# Fitting a nanobody to a DUF2247 protein

A tyrosine sits on a loop between two helices of our target, a DUF2247 domain-containing protein from Bacillota. Around it lie small polar and aliphatic side chains. What should a nanobody offer such a surface?

Target sequence: MDSLIFELKYDFVSKRVQLTWKDILYAINRKLLPSDSAIEHATVKVSQGEEYNQTLLDLASLYKGESVQPYLDELARLDSGQDDTILNEKWLYLVLDWVFENKDNYADPLGIVEQIYADFDYPEVIASFVRYMPSDEPPLGTLELNEARLYEKWKDYLDIQRKRFSDTNFS

Starting nanobody: QVQLQESGGGLVQPGGSLRLSCAASGSTSSIVLMGWYRQAPGKQRELVAAIISDGRTIYADSVKGRFTISRDNAKNTVYLQMNSLKPEDTAVYYCTALSTDAVQFYWGQGTQVTVSS

Computed backbone of the complex, before any changes:
Amino acid sequence: MDSLIFELKYDFVSKRVQLTWKDILYAINRKLLPSDSAIEHATVKVSQGEEYNQTLLDLASLYKGESVQPYLDELARLDSGQDDTILNEKWLYLVLDWVFENKDNYADPLGIVEQIYADFDYPEVIASFVRYMPSDEPPLGTLELNEARLYEKWKDYLDIQRKRFSDTNFS
Amino acid sequence: QVQLQESGGGLVQPGGSLRLSCAASGSTSSIVLMGWYRQAPGKQRELVAAIISDGRTIYADSVKGRFTISRDNAKNTVYLQMNSLKPEDTAVYYCTALSTDAVQFYWGQGTQVTVSS
Repeated sequence: MDSLIFELKYDFVSKRVQLTWKDILYAINRKLLPSDSAIEHATVKVSQGEEYNQTLLDLASLYKGESVQPYLDELARLDSGQDDTILNEKWLYLVLDWVFENKDNYADPLGIVEQIYADFDYPEVIASFVRYMPSDEPPLGTLELNEARLYEKWKDYLDIQRKRFSDTNFS
Repeated sequence: QVQLQESGGGLVQPGGSLRLSCAASGSTSSIVLMGWYRQAPGKQRELVAAIISDGRTIYADSVKGRFTISRDNAKNTVYLQMNSLKPEDTAVYYCTALSTDAVQFYWGQGTQVTVSS
């Protein structure tokens, strides 16, 4: 069920959503981000000068490959957080946006959507562009047109989520 | 690029004092933080003290009241005054600087501080 592995880039996710320490912990535990992303995020937070403390500085100063877990666990524990539902929805969006932006790297991007659907426990919000799911709409006459409609629904979902999570990035 | 040059380490008796210096050169206008970490053999590197470009300071609990960090902005140099030294302060002390241009920590070569009776 969870054999699908995505490794998103820190730069990609940080430009799209406001990242909390719970987000970073969630993503690293699910192998959606490499563990070095915690170091990168901490370095960004220190360089911005908004908040800092010893745990943050210690994380930001780690050498590549050193264990991030103790610092990340502490920072995530102290974070006034989102519930698990919001984390799941945010990372579902980020993974689907990654695949859409990089669809030329996949032989069958709609097949990847099917795998993401299963990996995120069948979220209803994306069911309308999962290729094997029943459609409420009449067929469009060709496979190419029916697939184009799925890509358009995928894009429409991303546009909605992008606006949703960009508003939380508003200072 | 930022280069860091440390000085002032050495051997000192318990209760003694040392002053470490670290001069930054290169692209120094983007440095937002300078500080000191230390690492004893077999232990994880730990923060000693840091100073932010706006003057705020951070100290590890183990050194508060004994160590003082300061910065000479004109010389892009940070100092660590270490008083009332204890054997557990024995470590290699590394100067560090964070640059906003590269969003990257830079490190010095380290200077040995040994506190032994």

Every structure and binding outcome here is computed rather than measured. Numbering runs sequentially along each chain, without an antibody scheme.

At the start, the binder's CDR2 meets that tyrosine, target Y52, while CDR3 covers target T43, V44, V46, S47, A60 and S61. The binder's Y37 and R45, both in the framework, supply hydrogen bonds. Each round mutates the parent sequence, the best design so far. Residues belong to the binder unless marked as the target's.

## Round 1: V32M

What does V32M, a longer side chain in CDR1, do?

Result: The ranking is about level, and the parent sequence stays. Valine grazes target S47 and methionine rests against it, without evident benefit.

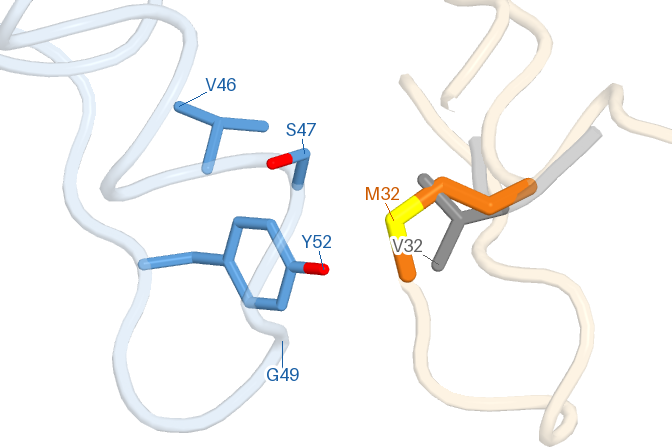
V32M near target V46, S47, G49 and Y52, with the old side chain gray, the new orange and target residues blue. Here and below, any dashes link polar atoms that lie close in one sampled model; the description keeps to bonds found in a majority of the models.

## Round 2: F105I

How does F105I, trading a CDR3 ring for a branched chain, fare?

Result: Predicted binding is weaker. Phenylalanine lies against target T43, A60 and S61, whereas the mutant cannot be placed reliably. A flat ring may suit this patch better than a bulky branch.

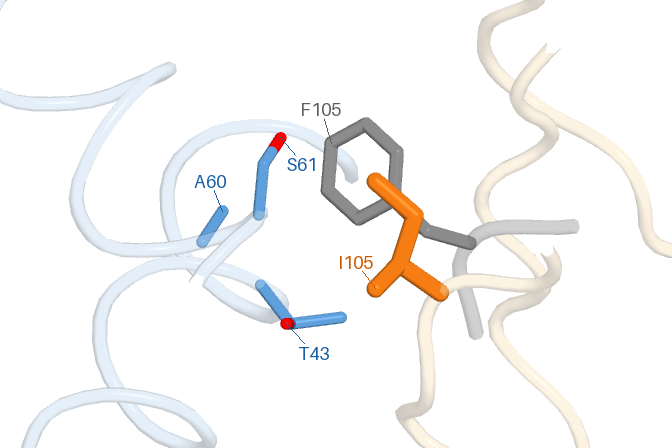
F105I with target T43, A60 and S61.

## Round 3: L33Y/I58V/F105A

What follows when L33Y/I58V/F105A alters all three CDRs?

Result: The set is predicted to be harmless but is not kept. Y33 retains target L57 and adds target V46, V58 still meets target Y52 and L57, and A105 loses most of the ring's contact. The pose shifts, and the larger Y33 may compensate.

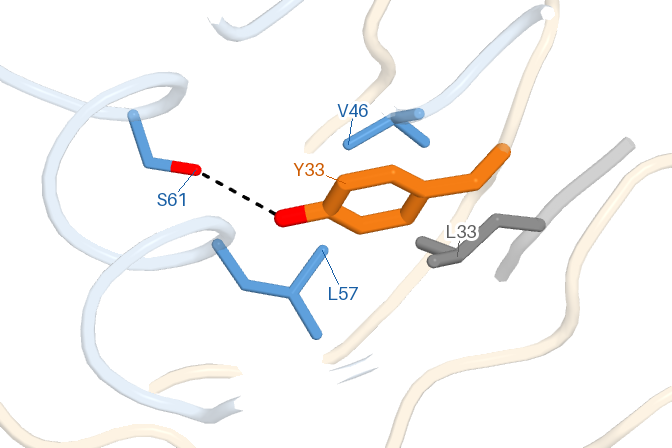
L33Y with target V46, L57 and S61.

## Round 4: R56Y/L98M/T100Y

Where does R56Y/L98M/T100Y rank?

Result: About level with the parent sequence, which stays. In CDR2, Y56 largely loses arginine's contact with target Y52. In CDR3, M98 adds target T43 to V46 and S47, while Y100 keeps target S47. Gains and losses may cancel.

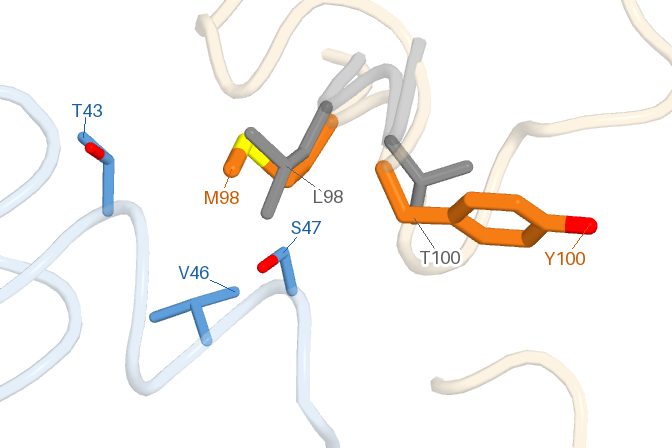
L98M/T100Y with target T43, V46 and S47.

## Round 5: V32T/I52R/F105Y

V32T/I52R/F105Y makes three side chains more polar; what happens?

Result: The calculation disfavors it. No dependable pose emerges. I52 against target Y52 and F105 against target A60 are hydrophobic contacts that polarity might disturb, but no single mutation can be blamed.

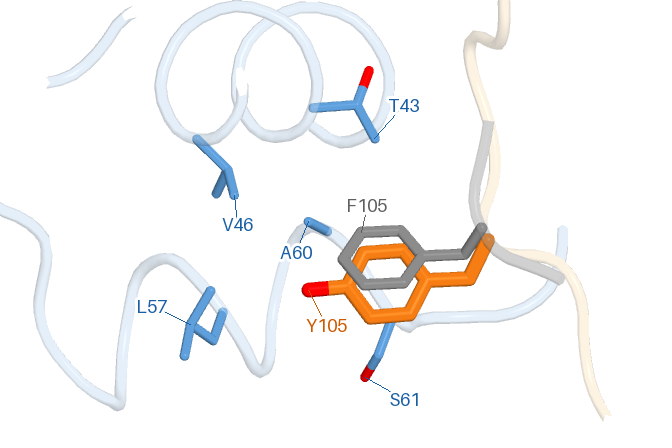
F105Y with target T43, V46, L57, A60 and S61.

## Round 6: I58F

What does I58F, adding a ring to CDR2, change?

Result: Predicted binding hardly moves, so isoleucine stays. Both side chains touch target Y52 and L57, suggesting that either hydrophobic shape serves.

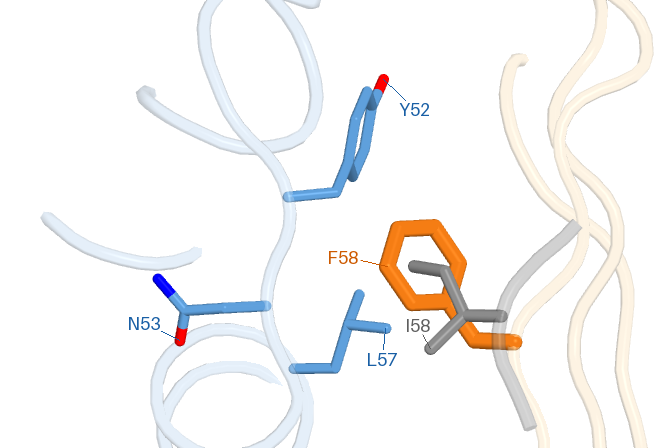
I58F with target Y52, N53 and L57.

## Round 7: Q104N

Does Q104N, shortening a CDR3 amide, matter?

Result: It is neutral in the calculation and is not kept. Either amide only brushes target T43, so there is probably little to gain or lose.

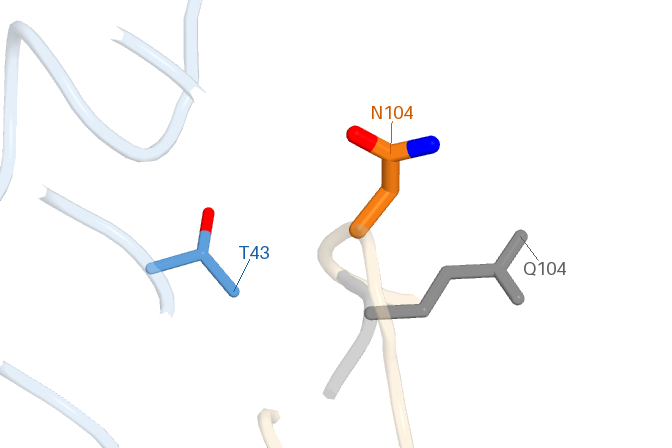
Q104N with target T43.

## Round 8: V103L

What comes of V103L, one more carbon in CDR3?

Result: It ranks higher and becomes the parent sequence. Valine touches target T43 and V44; leucine touches only the former. Y37 gains a hydrogen bond to target D58 and R45 loses one to target Y63, but that exchange also occurs in neutral rounds. The contacts leave the gain unexplained.

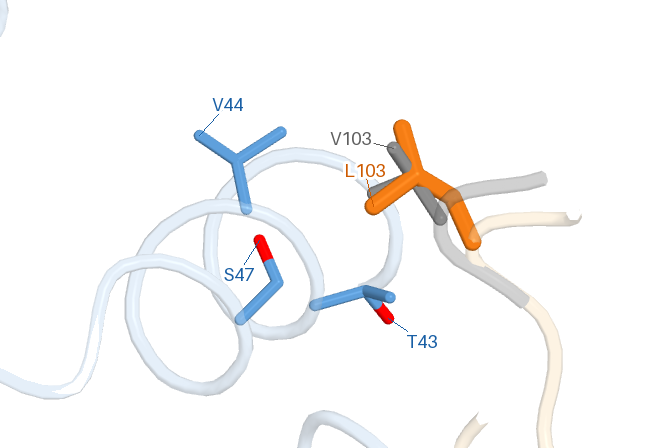
V103L with target T43, V44 and S47.

## Round 9: L98F

How does the target receive L98F, a new ring in CDR3?

Result: The modelled interaction gets stronger, and L98F is carried forward. Phenylalanine keeps target V46 and S47 and reaches target T43, from which L103 withdraws. Its broad face plausibly covers this helix better.

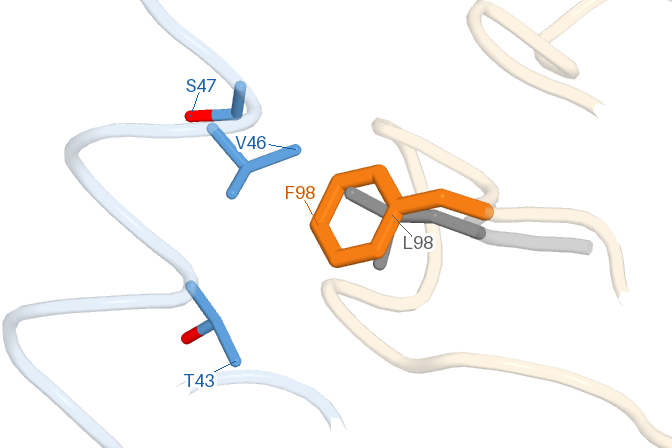
L98F with target T43, V46 and S47.

## Round 10: I52M/R56K/F105D

What should we expect from I52M/R56K/F105D?

Result: Predicted binding is far weaker. The mutant has no reliable pose. In the parent sequence, I52 and R56 touch target Y52, R56 hydrogen-bonds to the backbone of target G49, and F105 covers target A60 and S61. Burying aspartate's charge there could be costly, though its effect is not isolated.

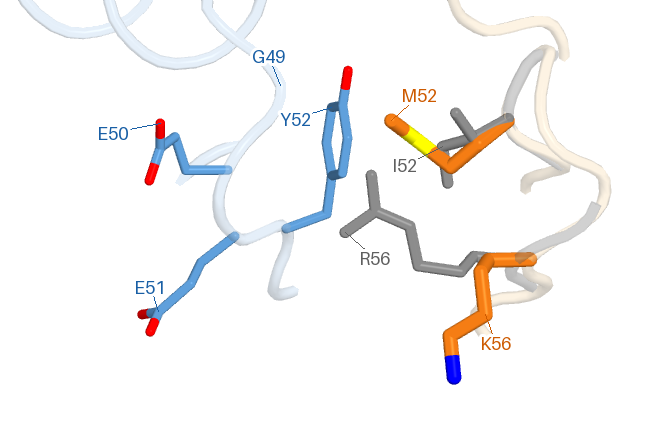
R56K/I52M laid onto the earlier design's pose, with target G49, E50, E51 and Y52.

## Round 11: I52L/I58K/F98L

And what of I52L/I58K/F98L?

Result: It ranks far lower. L52 loses steady contact with target Y52, K58 loses target L57, and L33 loses both. L98 keeps the ring's partners, although round 9 favors phenylalanine. A charge beside target L57 may also unsettle the hydrophobic cluster.

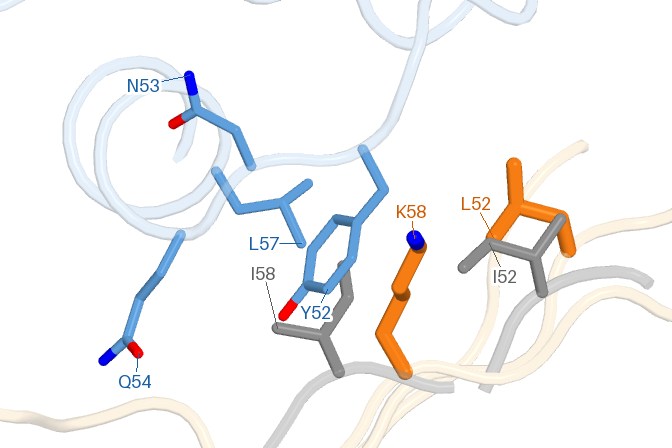
I58K/I52L with target Y52, N53, Q54 and L57.

## Round 12: I52G/L103F/F105N

How does redistributing bulk through I52G/L103F/F105N turn out?

Result: It is strongly disfavored by the calculation. F103 reaches target E40, T43 and V44, and N105 hydrogen-bonds to the backbone of target S61. However, glycine scarcely meets target Y52, N105 gives up target A60, and F98 loses target T43 and S47. The new contacts apparently cannot replace the lost packing.

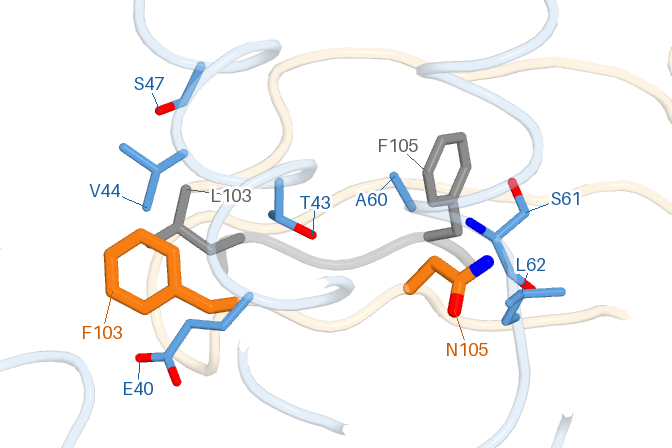
F105N/L103F with target E40, T43, V44, S47, A60, S61 and L62.

## Round 13: M34R/I52V/T100A

M34R/I52V/T100A adds a charge and trims two side chains; which way does it go?

Result: The set is predicted to be helpful and joins the parent sequence. V52 still meets target Y52, A100 still meets target S47, and position 34 in CDR1 has no stable target contact either way. Y37 trades hydrogen bonds to target D58 and S61 for packing against target L57 and S61, and R45 regains its bond to target Y63. The benefit may be indirect, and no single mutation earns the credit.

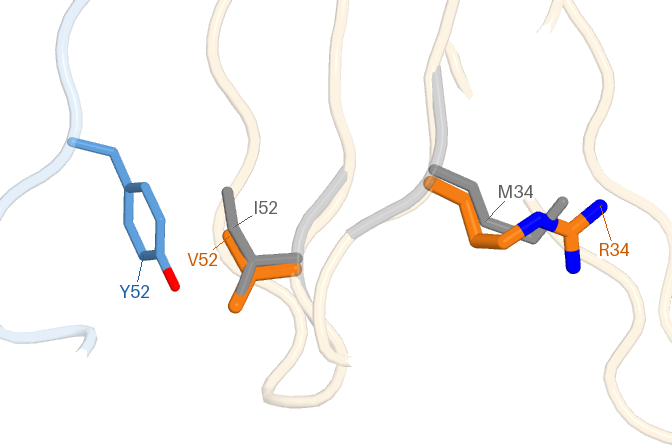
I52V/M34R with target Y52.

## Round 14: V52Y

What if V52Y sets a tyrosine against the target's own?

Result: The modelled interaction gets weaker, so valine stays. The new ring still touches target Y52, but L33 loses that residue and Y37 loses its packing against target L57 and S61. Despite new hydrogen bonds elsewhere, the extra bulk may displace its neighbors.

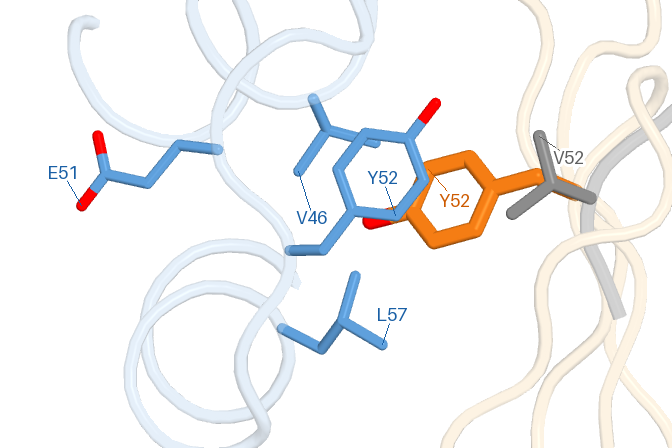
V52Y with target V46, E51, Y52 and L57.

## Round 15: V52Y/F98Y/F105D

How does that mutation behave within V52Y/F98Y/F105D?

Result: This design ranks far lower. It adopts a different pose, with binder Y52 against target I160, K163 and R164, and Y98 and D105 near target K163. All three leave their former partners, perhaps because the original site no longer suits them.

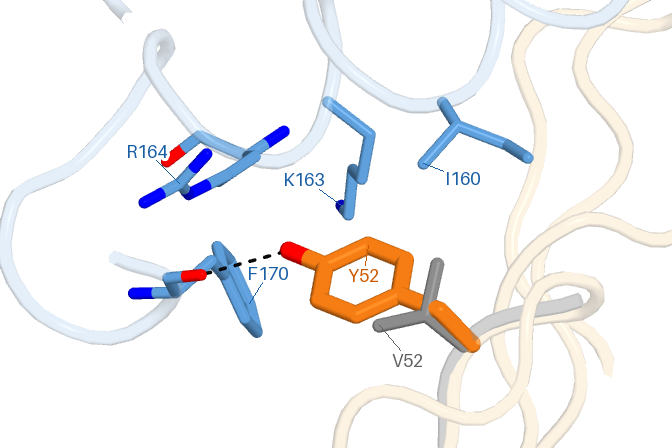
V52Y with target I160, K163, R164 and F170, the old binder laid onto the new pose.

## Round 16: L103I

Does moving a branch with L103I make a difference?

Result: Predicted binding is about the same, and leucine stays. Isoleucine keeps target T43 and V44 and adds target S47, so either isomer seems to fit.

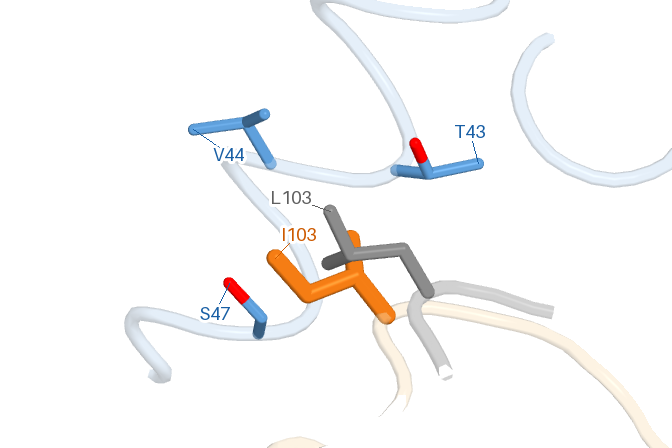
L103I with target T43, V44 and S47.

## What this target wants

The best design comes from round 13. It carries M34R/I52V/L98F/T100A/V103L, ranks far higher than the start, and has a confidently predicted interface.

Final nanobody: QVQLQESGGGLVQPGGSLRLSCAASGSTSSIVLRGWYRQAPGKQRELVAAIVSDGRTIYADSVKGRFTISRDNAKNTVYLQMNSLKPEDTAVYYCTAFSADALQFYWGQGTQVTVSS

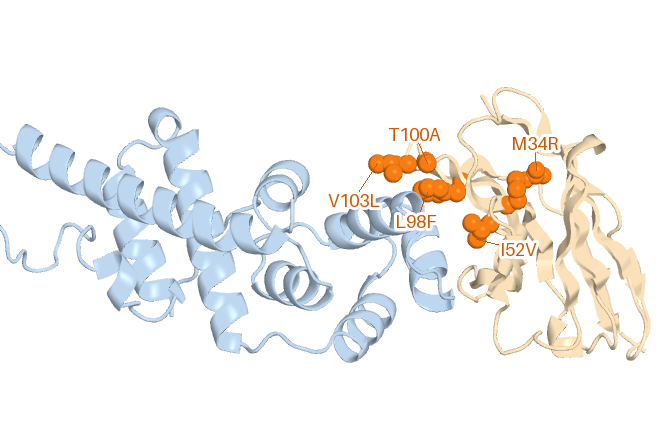
The final complex, with the target pale blue, the binder pale orange and side chains that differ from the start as orange spheres.

Along the target's T43–S47 helix, the predictions favor phenylalanine at 98 and leucine or isoleucine at 103, while position 100 appears tolerant. Around target Y52 and L57, they favor a compact branched residue at 52 and hydrophobic ones at 33 and 58, with R56 bonding to the target loop's backbone.

Over target A60 and S61, phenylalanine is the best-supported choice at 105, though alanine is tolerated in one combination. The framework's Y37, R45, L47 and W107 complete the interface, with no alternatives tested.

The predictions disfavor tyrosine at 52 and isoleucine at 105. Less certainly, since the evidence comes only from combinations, they also argue against glycine or arginine at 52, lysine at 58 and polar residues at 105.